# Minibinder interface with the DUF4911 domain-containing protein from Desulfobacterales

Target sequence: MQSVLKEYMVDKTKIGFIRFIFEAYEGIAVVTTLEAGTGHIRLAMPPDRQEEVNMVTQALKKDFYFEPR

Starting binder sequence: MSLDEQAAAIVKLQISIIQQSPELQRALQNYPEGAEDENASDEGLSPEERRGRRLIREYRPRMRALARLALRLPRRAMALRAA

Here is the predicted structure of the unmutated complex.
């Protein structure tokens, strides 16, 4: 079983907020901070949860800087 | 409202709940990787960090309830079939 890894650039002051949001969605993604000072994060998700993760990331993009790296 | 829009509205509600609490926002700015999934130990935390961790734990059930609602929208069936 392989995780899918996707990287993003976000507002560095929002990394914890983003992690907290994803934590509520039990198991769809694990948020890892790759570089805190630049807001570089990674989401690791099961392949069959990618649409749920997209639901959350698309909602976040409407209000926050949240761009694929 | 489509199911995609309903799901986005639920995520937006989660965002709004956090934004209505300056104390929670501050706690989340100091929410480093590992603090949420590690030992439940408060060793080495300042009083402010401990309060923030407690506040995060108090809000987590509400966030989880909303997330369950968003996940239970028939995404598995409708997102796959509505494509």
């Amino acid at each position: 079983m392989q995780s899918v890894l996707k990287e993003y650039m976000v507002d560095k002051t929002k990394i914890g907020f983003i992690r907290f949001i994803f934590e509520a969605y039990e198991g769809i993604a694990v948020v890892t901070t790759l570089e805190a000072g630049t807001g570089h994060i990674r989401l690791a998700m099961p392949p069959d949860r990618q649409e749920e993760v997209n639901m959350v990331t698309q909602a976040l993009k409407k209000d926050f800087y949240f761009e694929p790296r | 409202m489509s199911l995609d829009e309903q799901a986005a509205a639920i995520v937006k509600l989660q965002i709004s709940i956090i934004q209505q609490s300056p104390e929670l926002q501050r706690a989340l700015q100091n929410y480093p990787e590992g603090a949420e999934d590690e030992n439940a130990s408060d060793e080495g935390l300042s009083p402010e960090e401990r309060r923030g961790r407690r506040l995060i734990r108090e809000y987590r059930p509400r966030m989880r309830a909303l997330a369950r609602l968003a996940l239970r929208l028939p995404r598995r069936a409708m997102a796959l079939r509505a494509a």

All structures and binding outcomes here are predictions from a modeled interface, not measurements.

## The binder loop and the surface around target Y25

The predicted affinity of the G34L/A35G variant comes out ahead of the starting design. Both positions lie in a binder loop, and neither holds a steady contact with the target before or after mutation. The differences appear elsewhere: binder Q25 gains contact with target F17, binder Q29 with target T13, and binder I15 trades target F17 for D63. Moving the glycine may change how the loop bends, but no direct contact explains the gain. This variant becomes the template, the best design so far, on which new variants are built and against which they are judged.

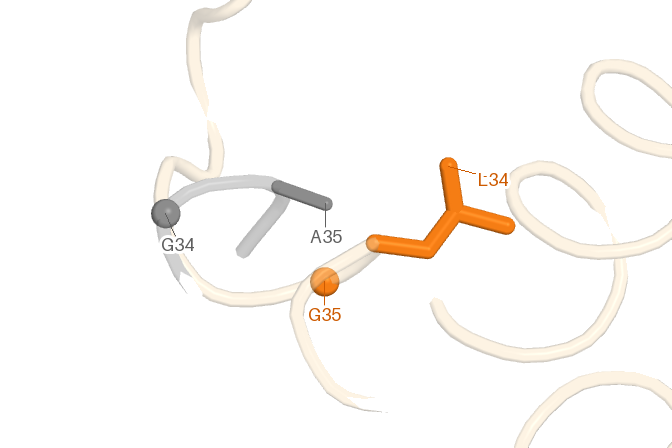
G34L/A35G, with the old binder overlaid on the new pose, old side chains in gray and new in orange; target residues, blue in close-ups, are too distant to appear here. Dashes in these pictures mark polar contacts in a single prediction; only those that persist from model to model count as bonds in the text.

In the model, Q14I/L71F renders the binder much less sticky toward the target. Binder Q14, in helix 1, both rests against target Y25 and hydrogen-bonds to it. Isoleucine keeps the contact but has no polar group for the bond. In helix 3, phenylalanine at 71 still meets target Y25 and E52, while exchanging E26 for M55. The missing hydrogen bond, the bulkier ring or both could be responsible, and neither mutation is kept.

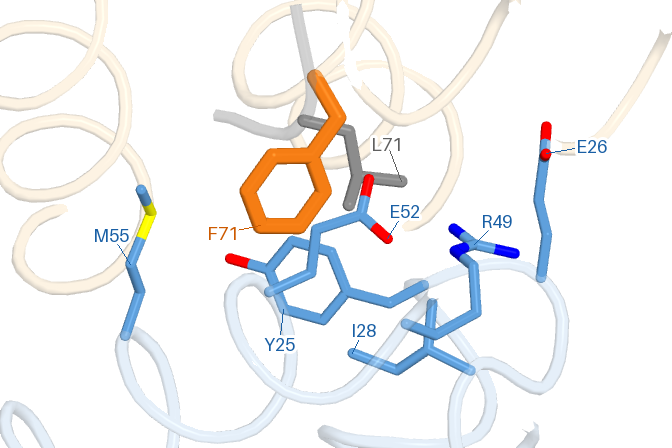
Binder L71F among target Y25, E26, E52 and M55.

E33Q/L71N seems to diminish predicted affinity sharply. Binder E33, in the loop, forms a salt bridge with target R19, which the neutral glutamine only grazes. Binder L71 lies against target Y25, E26 and E52, whereas the polar asparagine hardly reaches Y25 and E52. The variant gives up a charge pair and nonpolar packing at once, so their costs cannot be separated. The template stays as it is.

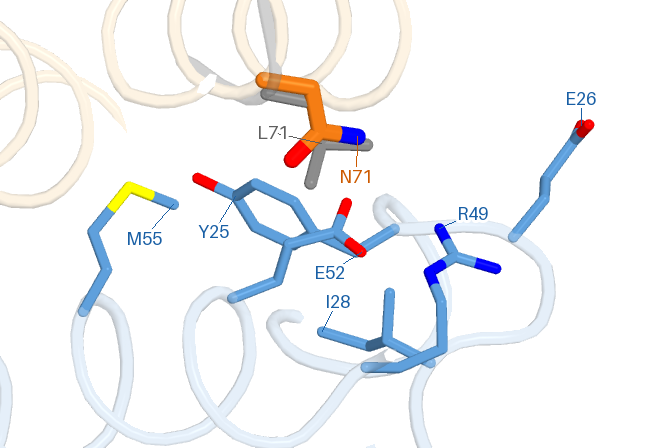
Binder L71N with target Y25, E26 and E52 nearby.

## Around target F17, F20 and A24

The computed binding call for Q25K/I56L is a loss. Binder position 25, in helix 2, still contacts target F17, and position 56, in helix 3, still contacts target F20. Away from the mutations, the salt bridge between binder E33 and target R19 disappears. A lysine near target K14 may be unfavorable, or leucine may fit the F20 ring less well, but the contacts offer no clear cause. The variant is set aside.

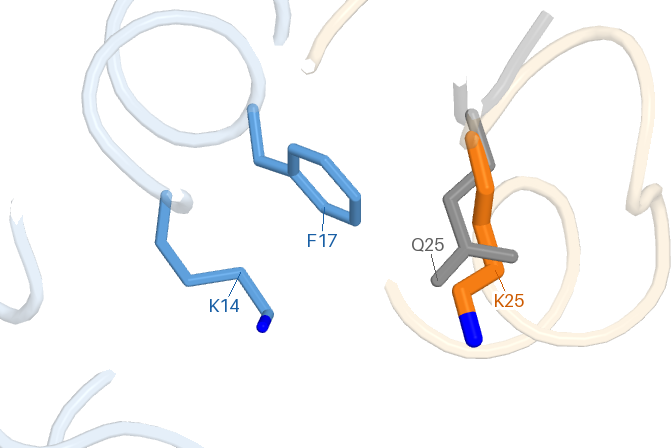
Binder Q25K beside target K14 and F17.

Within the binder, the Q29S/A67Y change greatly decreases predicted affinity. Binder A67, in helix 3, sits against target A24 and Y25, and the much larger tyrosine retains only Y25. In helix 2, shortening Q29 to serine leaves just a glancing contact with target T13 and F17. One reading is that alanine lets helix 3 approach closely where a ring cannot, although the weaker contact at 29 may also matter. Neither mutation carries forward.

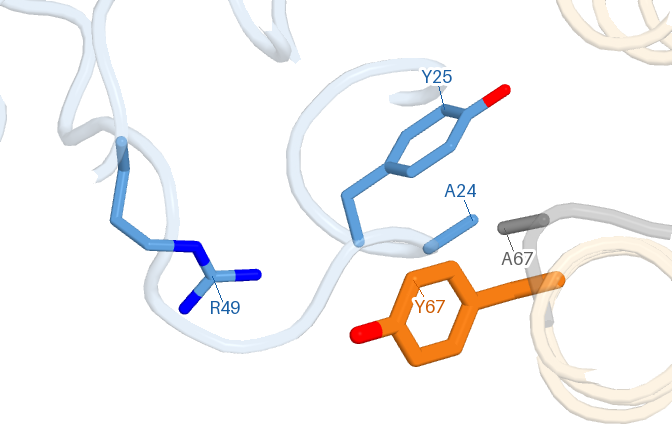
Binder A67Y with target A24, Y25 and R49.

Q25H/E38I is predicted to bind more loosely than the template. Histidine at binder position 25 touches target F17, as glutamine does. Isoleucine at loop position 38 removes a negative charge from near target E23, but finds no steady contact of its own. Relieving that repulsion would ordinarily help, and the only other loss is the packing of binder E33 against target R19, so the contacts explain this result poorly. The template is retained.

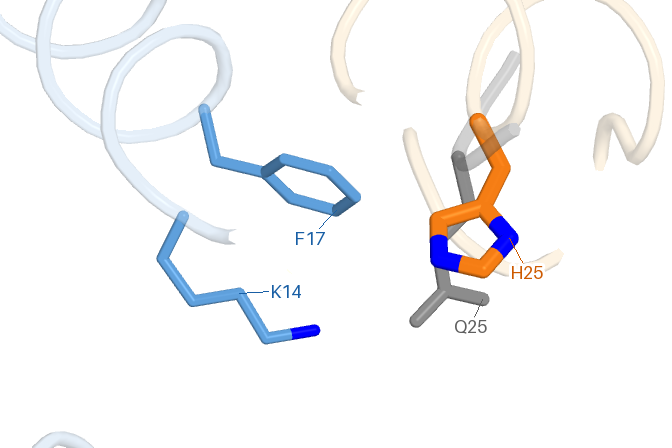
Binder Q25H next to target K14 and F17.

The modeled affinity of L24F/A67L comes out far behind the template. Before mutation, binder L24 in helix 2 only brushes target F20, while binder A67 fits against target A24 and Y25. The variant cannot be placed on the target with confidence, so its contacts are unknown. The result fits the idea that position 67 has little spare room, though an effect of the phenylalanine at 24 cannot be excluded. Both mutations are dropped.

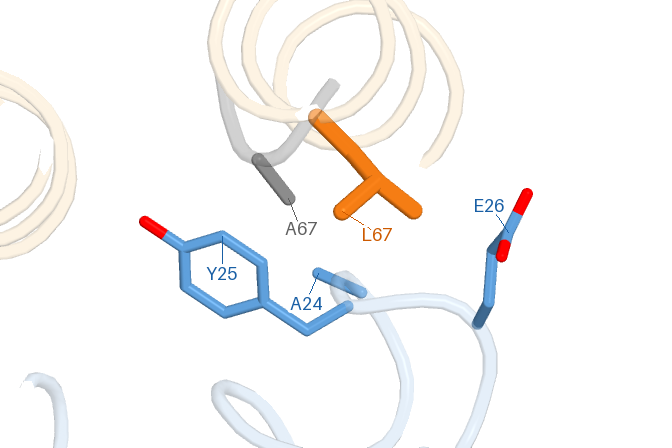
Binder A67L with target A24, Y25 and E26.

## The acidic patches at target E51, E52 and D63

Q19I/R75K is expected to make the binder less sticky toward the target. Binder position 19, in helix 1, swaps a marginal contact with target F17 for an equally faint one with F64. In helix 3, lysine at 75 behaves much like arginine, pairing with target E52 while lying near the positive target R49. The clearer losses are the salt bridges from binder K12 to target D63 and from binder E33 to target R19, so the effect may be indirect. The variant is not kept.

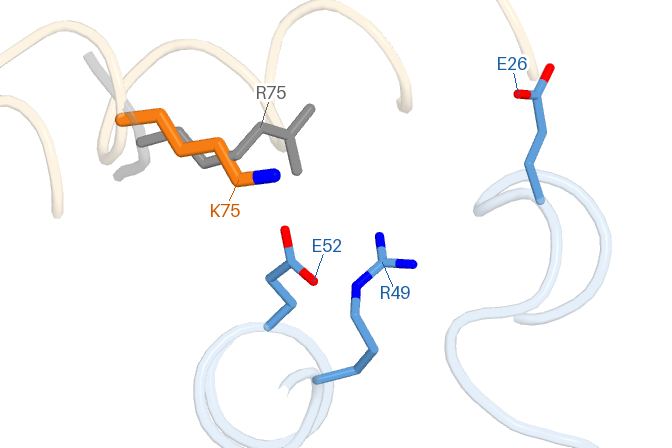
Binder R75K among target E26, R49 and E52.

K12Q/Q29R seems to leave predicted affinity about intact. Binder K12, in helix 1, gives up its salt bridge with target D63, and the glutamine instead hydrogen-bonds to the backbone of target A59. Arginine at binder position 29 keeps the contact with target T13, and binder V11 gains target M55 and V56. The salt bridge may be dispensable, or the other changes may offset its loss. With no net gain, the template stands.

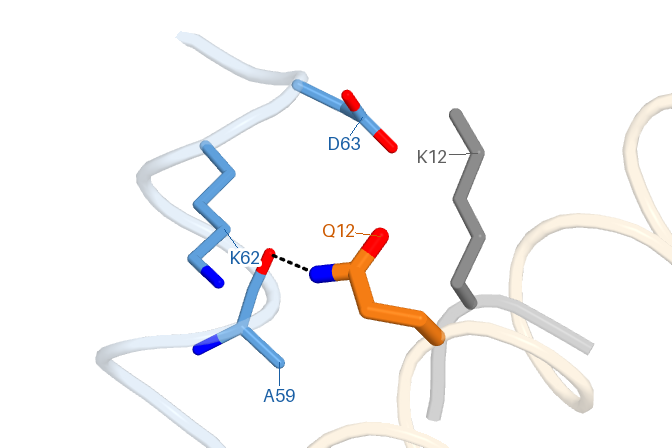
Binder K12Q near target A59, K62 and D63.

The predicted binding call for Q14F/I15R is a large loss. Phenylalanine at binder position 14 leaves target Y25, and the hydrogen bond with it, for target I21 and A24. Its helix 1 neighbor I15 lies against target D63 and F64, and arginine there forms a salt bridge with D63 but loses F64. The whole binder shifts, and its I18 comes off target I21. A new charge pair apparently cannot make up for disturbing this largely hydrophobic stretch, and the variant is discarded.

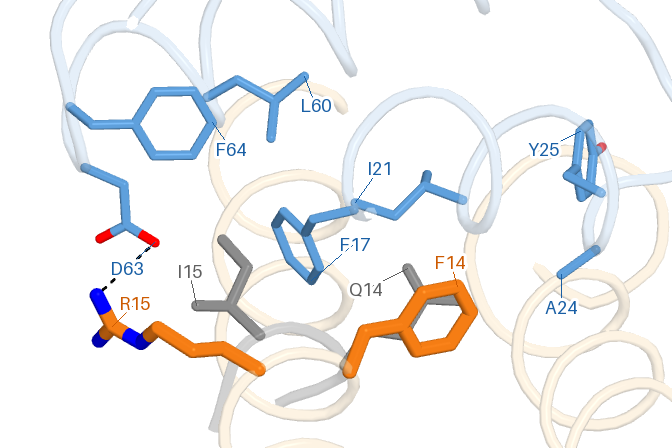
Binder Q14F/I15R with target I21, A24, Y25, D63 and F64.

The Q29R/P74K change greatly increases the binder's computed affinity. Binder P74, in helix 3, has no steady target contact, whereas lysine lies along target E51, E52 and M55. A long, positively charged side chain suits a methionine flanked by acids, and removing a proline may also steady the helix. Binder R29 simply keeps the contact with target T13. These contacts and the even result of K12Q/Q29R make P74K a plausible source of the gain, but neither mutation is tested alone. Both carry forward in the new template.

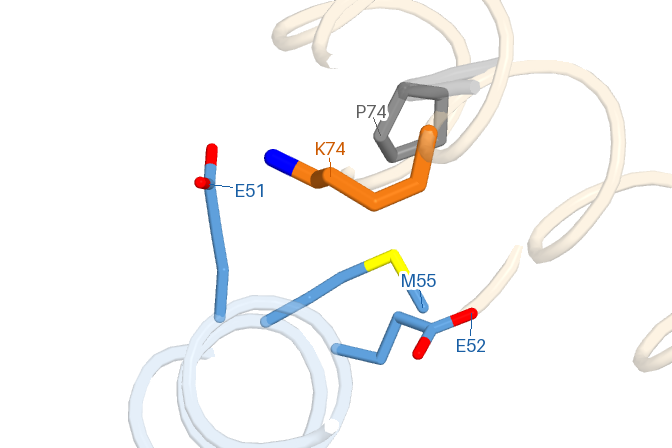
Binder P74K with target E51, E52 and M55.

## The target face from G16 to Y25

Q14Y/A67Y is predicted to bind far more loosely than the new template. Tyrosine at binder position 14 hydrogen-bonds to the backbone of target F20 and I21 instead of to Y25. Tyrosine at 67 contacts target I21 as well as A24 and Y25. Meanwhile binder V11, I15 and I18 lose their contacts with target V56, F17 and I21, respectively. The two rings may wedge helix 1 away from its usual partners, so extra contacts at a mutated site need not mean a better interface. Neither is kept.

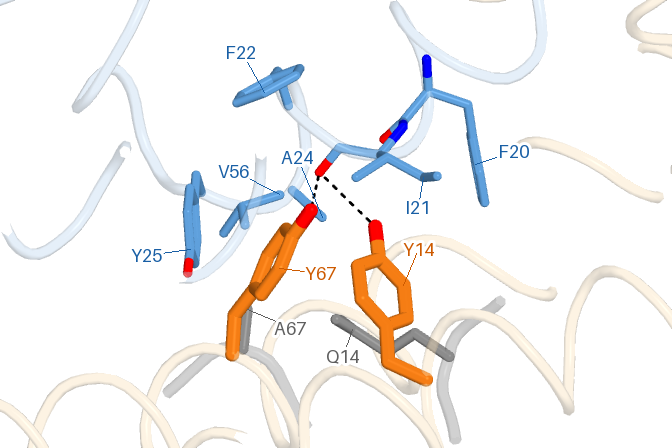
Binder Q14Y/A67Y around target F20, I21, A24 and Y25.

Set against the template, the predicted affinity of L28D/R60Q comes out far behind. Binder L28, in helix 2, covers target G16, F17 and F20. Aspartate stays at this site and hydrogen-bonds to the F17 backbone, but burying a charge beside aromatic rings is probably costly. In helix 3, binder R60 loses its salt bridge with target E23, and the glutamine contacts target F20 instead. Either change could account for the drop, and the template is unchanged.

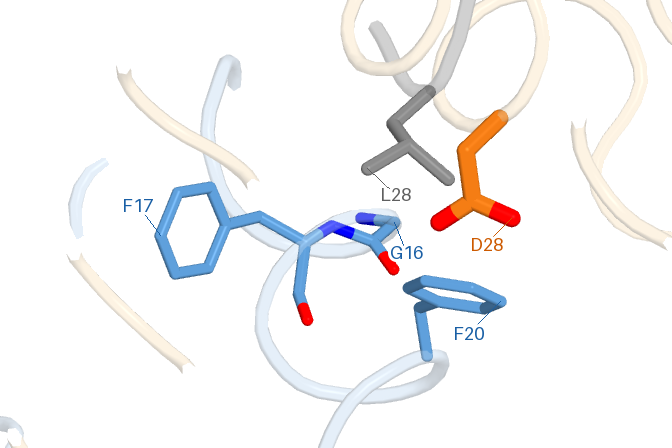
Binder L28D beside target G16, F17 and F20.

## The binder's C-terminal region and position 14

In the model, R72S/M78R leaves the binder about as sticky toward the target as before. Both positions are in helix 3, and 72 makes no steady target contact with either side chain. Binder M78 rests against target E51, while arginine there forms salt bridges with target E51 and E52. In exchange, binder R75 loses its packing against target E52, and binder A70 its contact with target M55. The acidic patch may already have enough positive partners. The variant is not adopted.

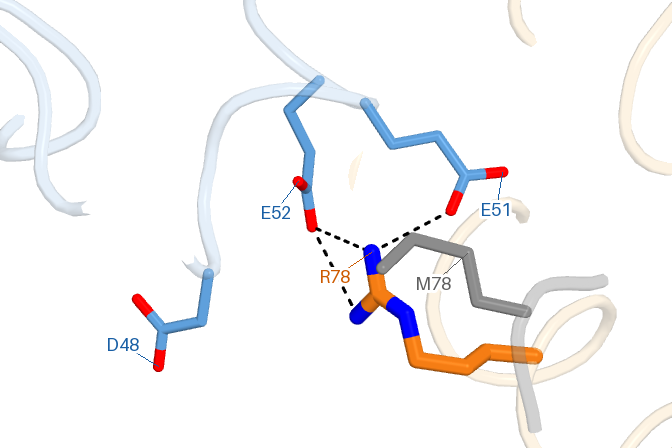
Binder M78R near target D48, E51 and E52.

Q14L/R81H seems to diminish predicted affinity. Leucine at binder position 14 keeps contact with target Y25 but cannot hydrogen-bond to it. Near the end of helix 3, binder R81 forms a salt bridge with target E51, whereas histidine has no lasting contact. New packing of binder V11 against target Y25 and of binder L71 against target I28 apparently does not compensate for the lost polar interactions. Both mutations are dropped.

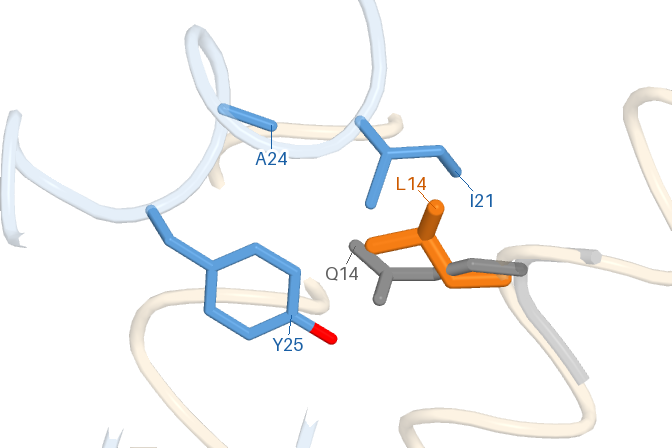
Binder Q14L with target I21, A24 and Y25.

The computed binding call for Q14M/K74D is a loss. Methionine at binder position 14 lies against target I21 and Y25, again without the hydrogen bond. Aspartate at 74 keeps contact with target M55, but loses the packing along target E51 and E52 and puts a negative charge beside E51. Both the missing bond and the repulsion are plausible causes, and the template remains in place.

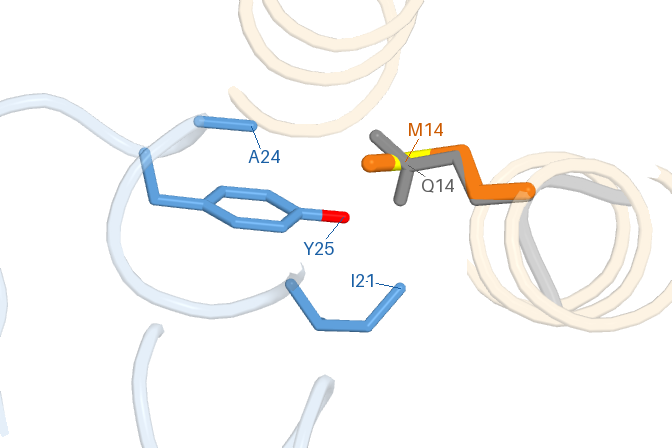
Binder Q14M beside target I21, A24 and Y25.

## The whole interface

The best design overall is Q29R/G34L/A35G/P74K. Its interface is modeled with confidence, and it is predicted to bind far better than the starting design.

Final binder sequence: MSLDEQAAAIVKLQISIIQQSPELQRALRNYPELGEDENASDEGLSPEERRGRRLIREYRPRMRALARLALRLKRRAMALRAA

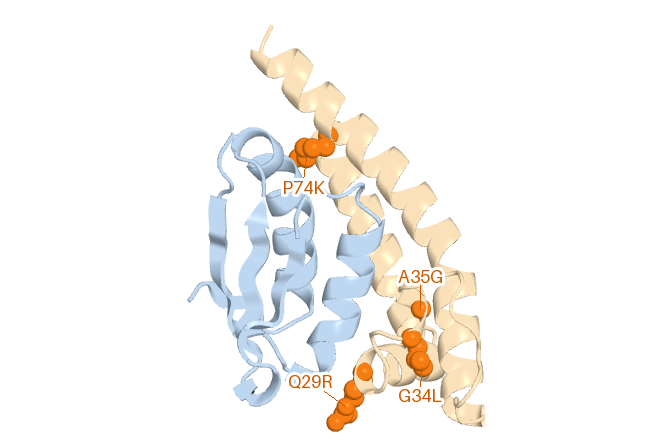
The final complex, with the target in pale blue, the binder in pale orange and the side chains that differ from the start as orange spheres.

The predictions favor a binder that covers the target's hydrophobic face with nonpolar side chains. Binder V11 and I15 meet the target stretch from M55 to F64, binder I18 and L28 cover target F17 and F20, and binder I56, Y59 and M63 also gather around target F20. Because every variant pairs two mutations, preferences at single positions are inferences. With that limit, charges at binder positions 15 and 28 look best avoided, even when they bring a new salt bridge or hydrogen bond.

Around target Y25, the predictions favor a hydrogen-bonding glutamine at binder position 14, a small alanine at 67 and a leucine at 71. Every variant that replaces Q14 loses the bond to Y25 and fares worse. Every variant with a bulky residue at 67, or with phenylalanine or asparagine at 71, fares far worse.

Opposite the target's acids, the predictions favor long, positive side chains on helix 3: binder R60 and R64 for target E23, and binder K74, R75 and R81 for target E51 and E52. A further arginine at 78, paired with R72S, brings no clear benefit. At position 74, the favored design carries lysine and avoids both a helix-disrupting proline and a negative charge.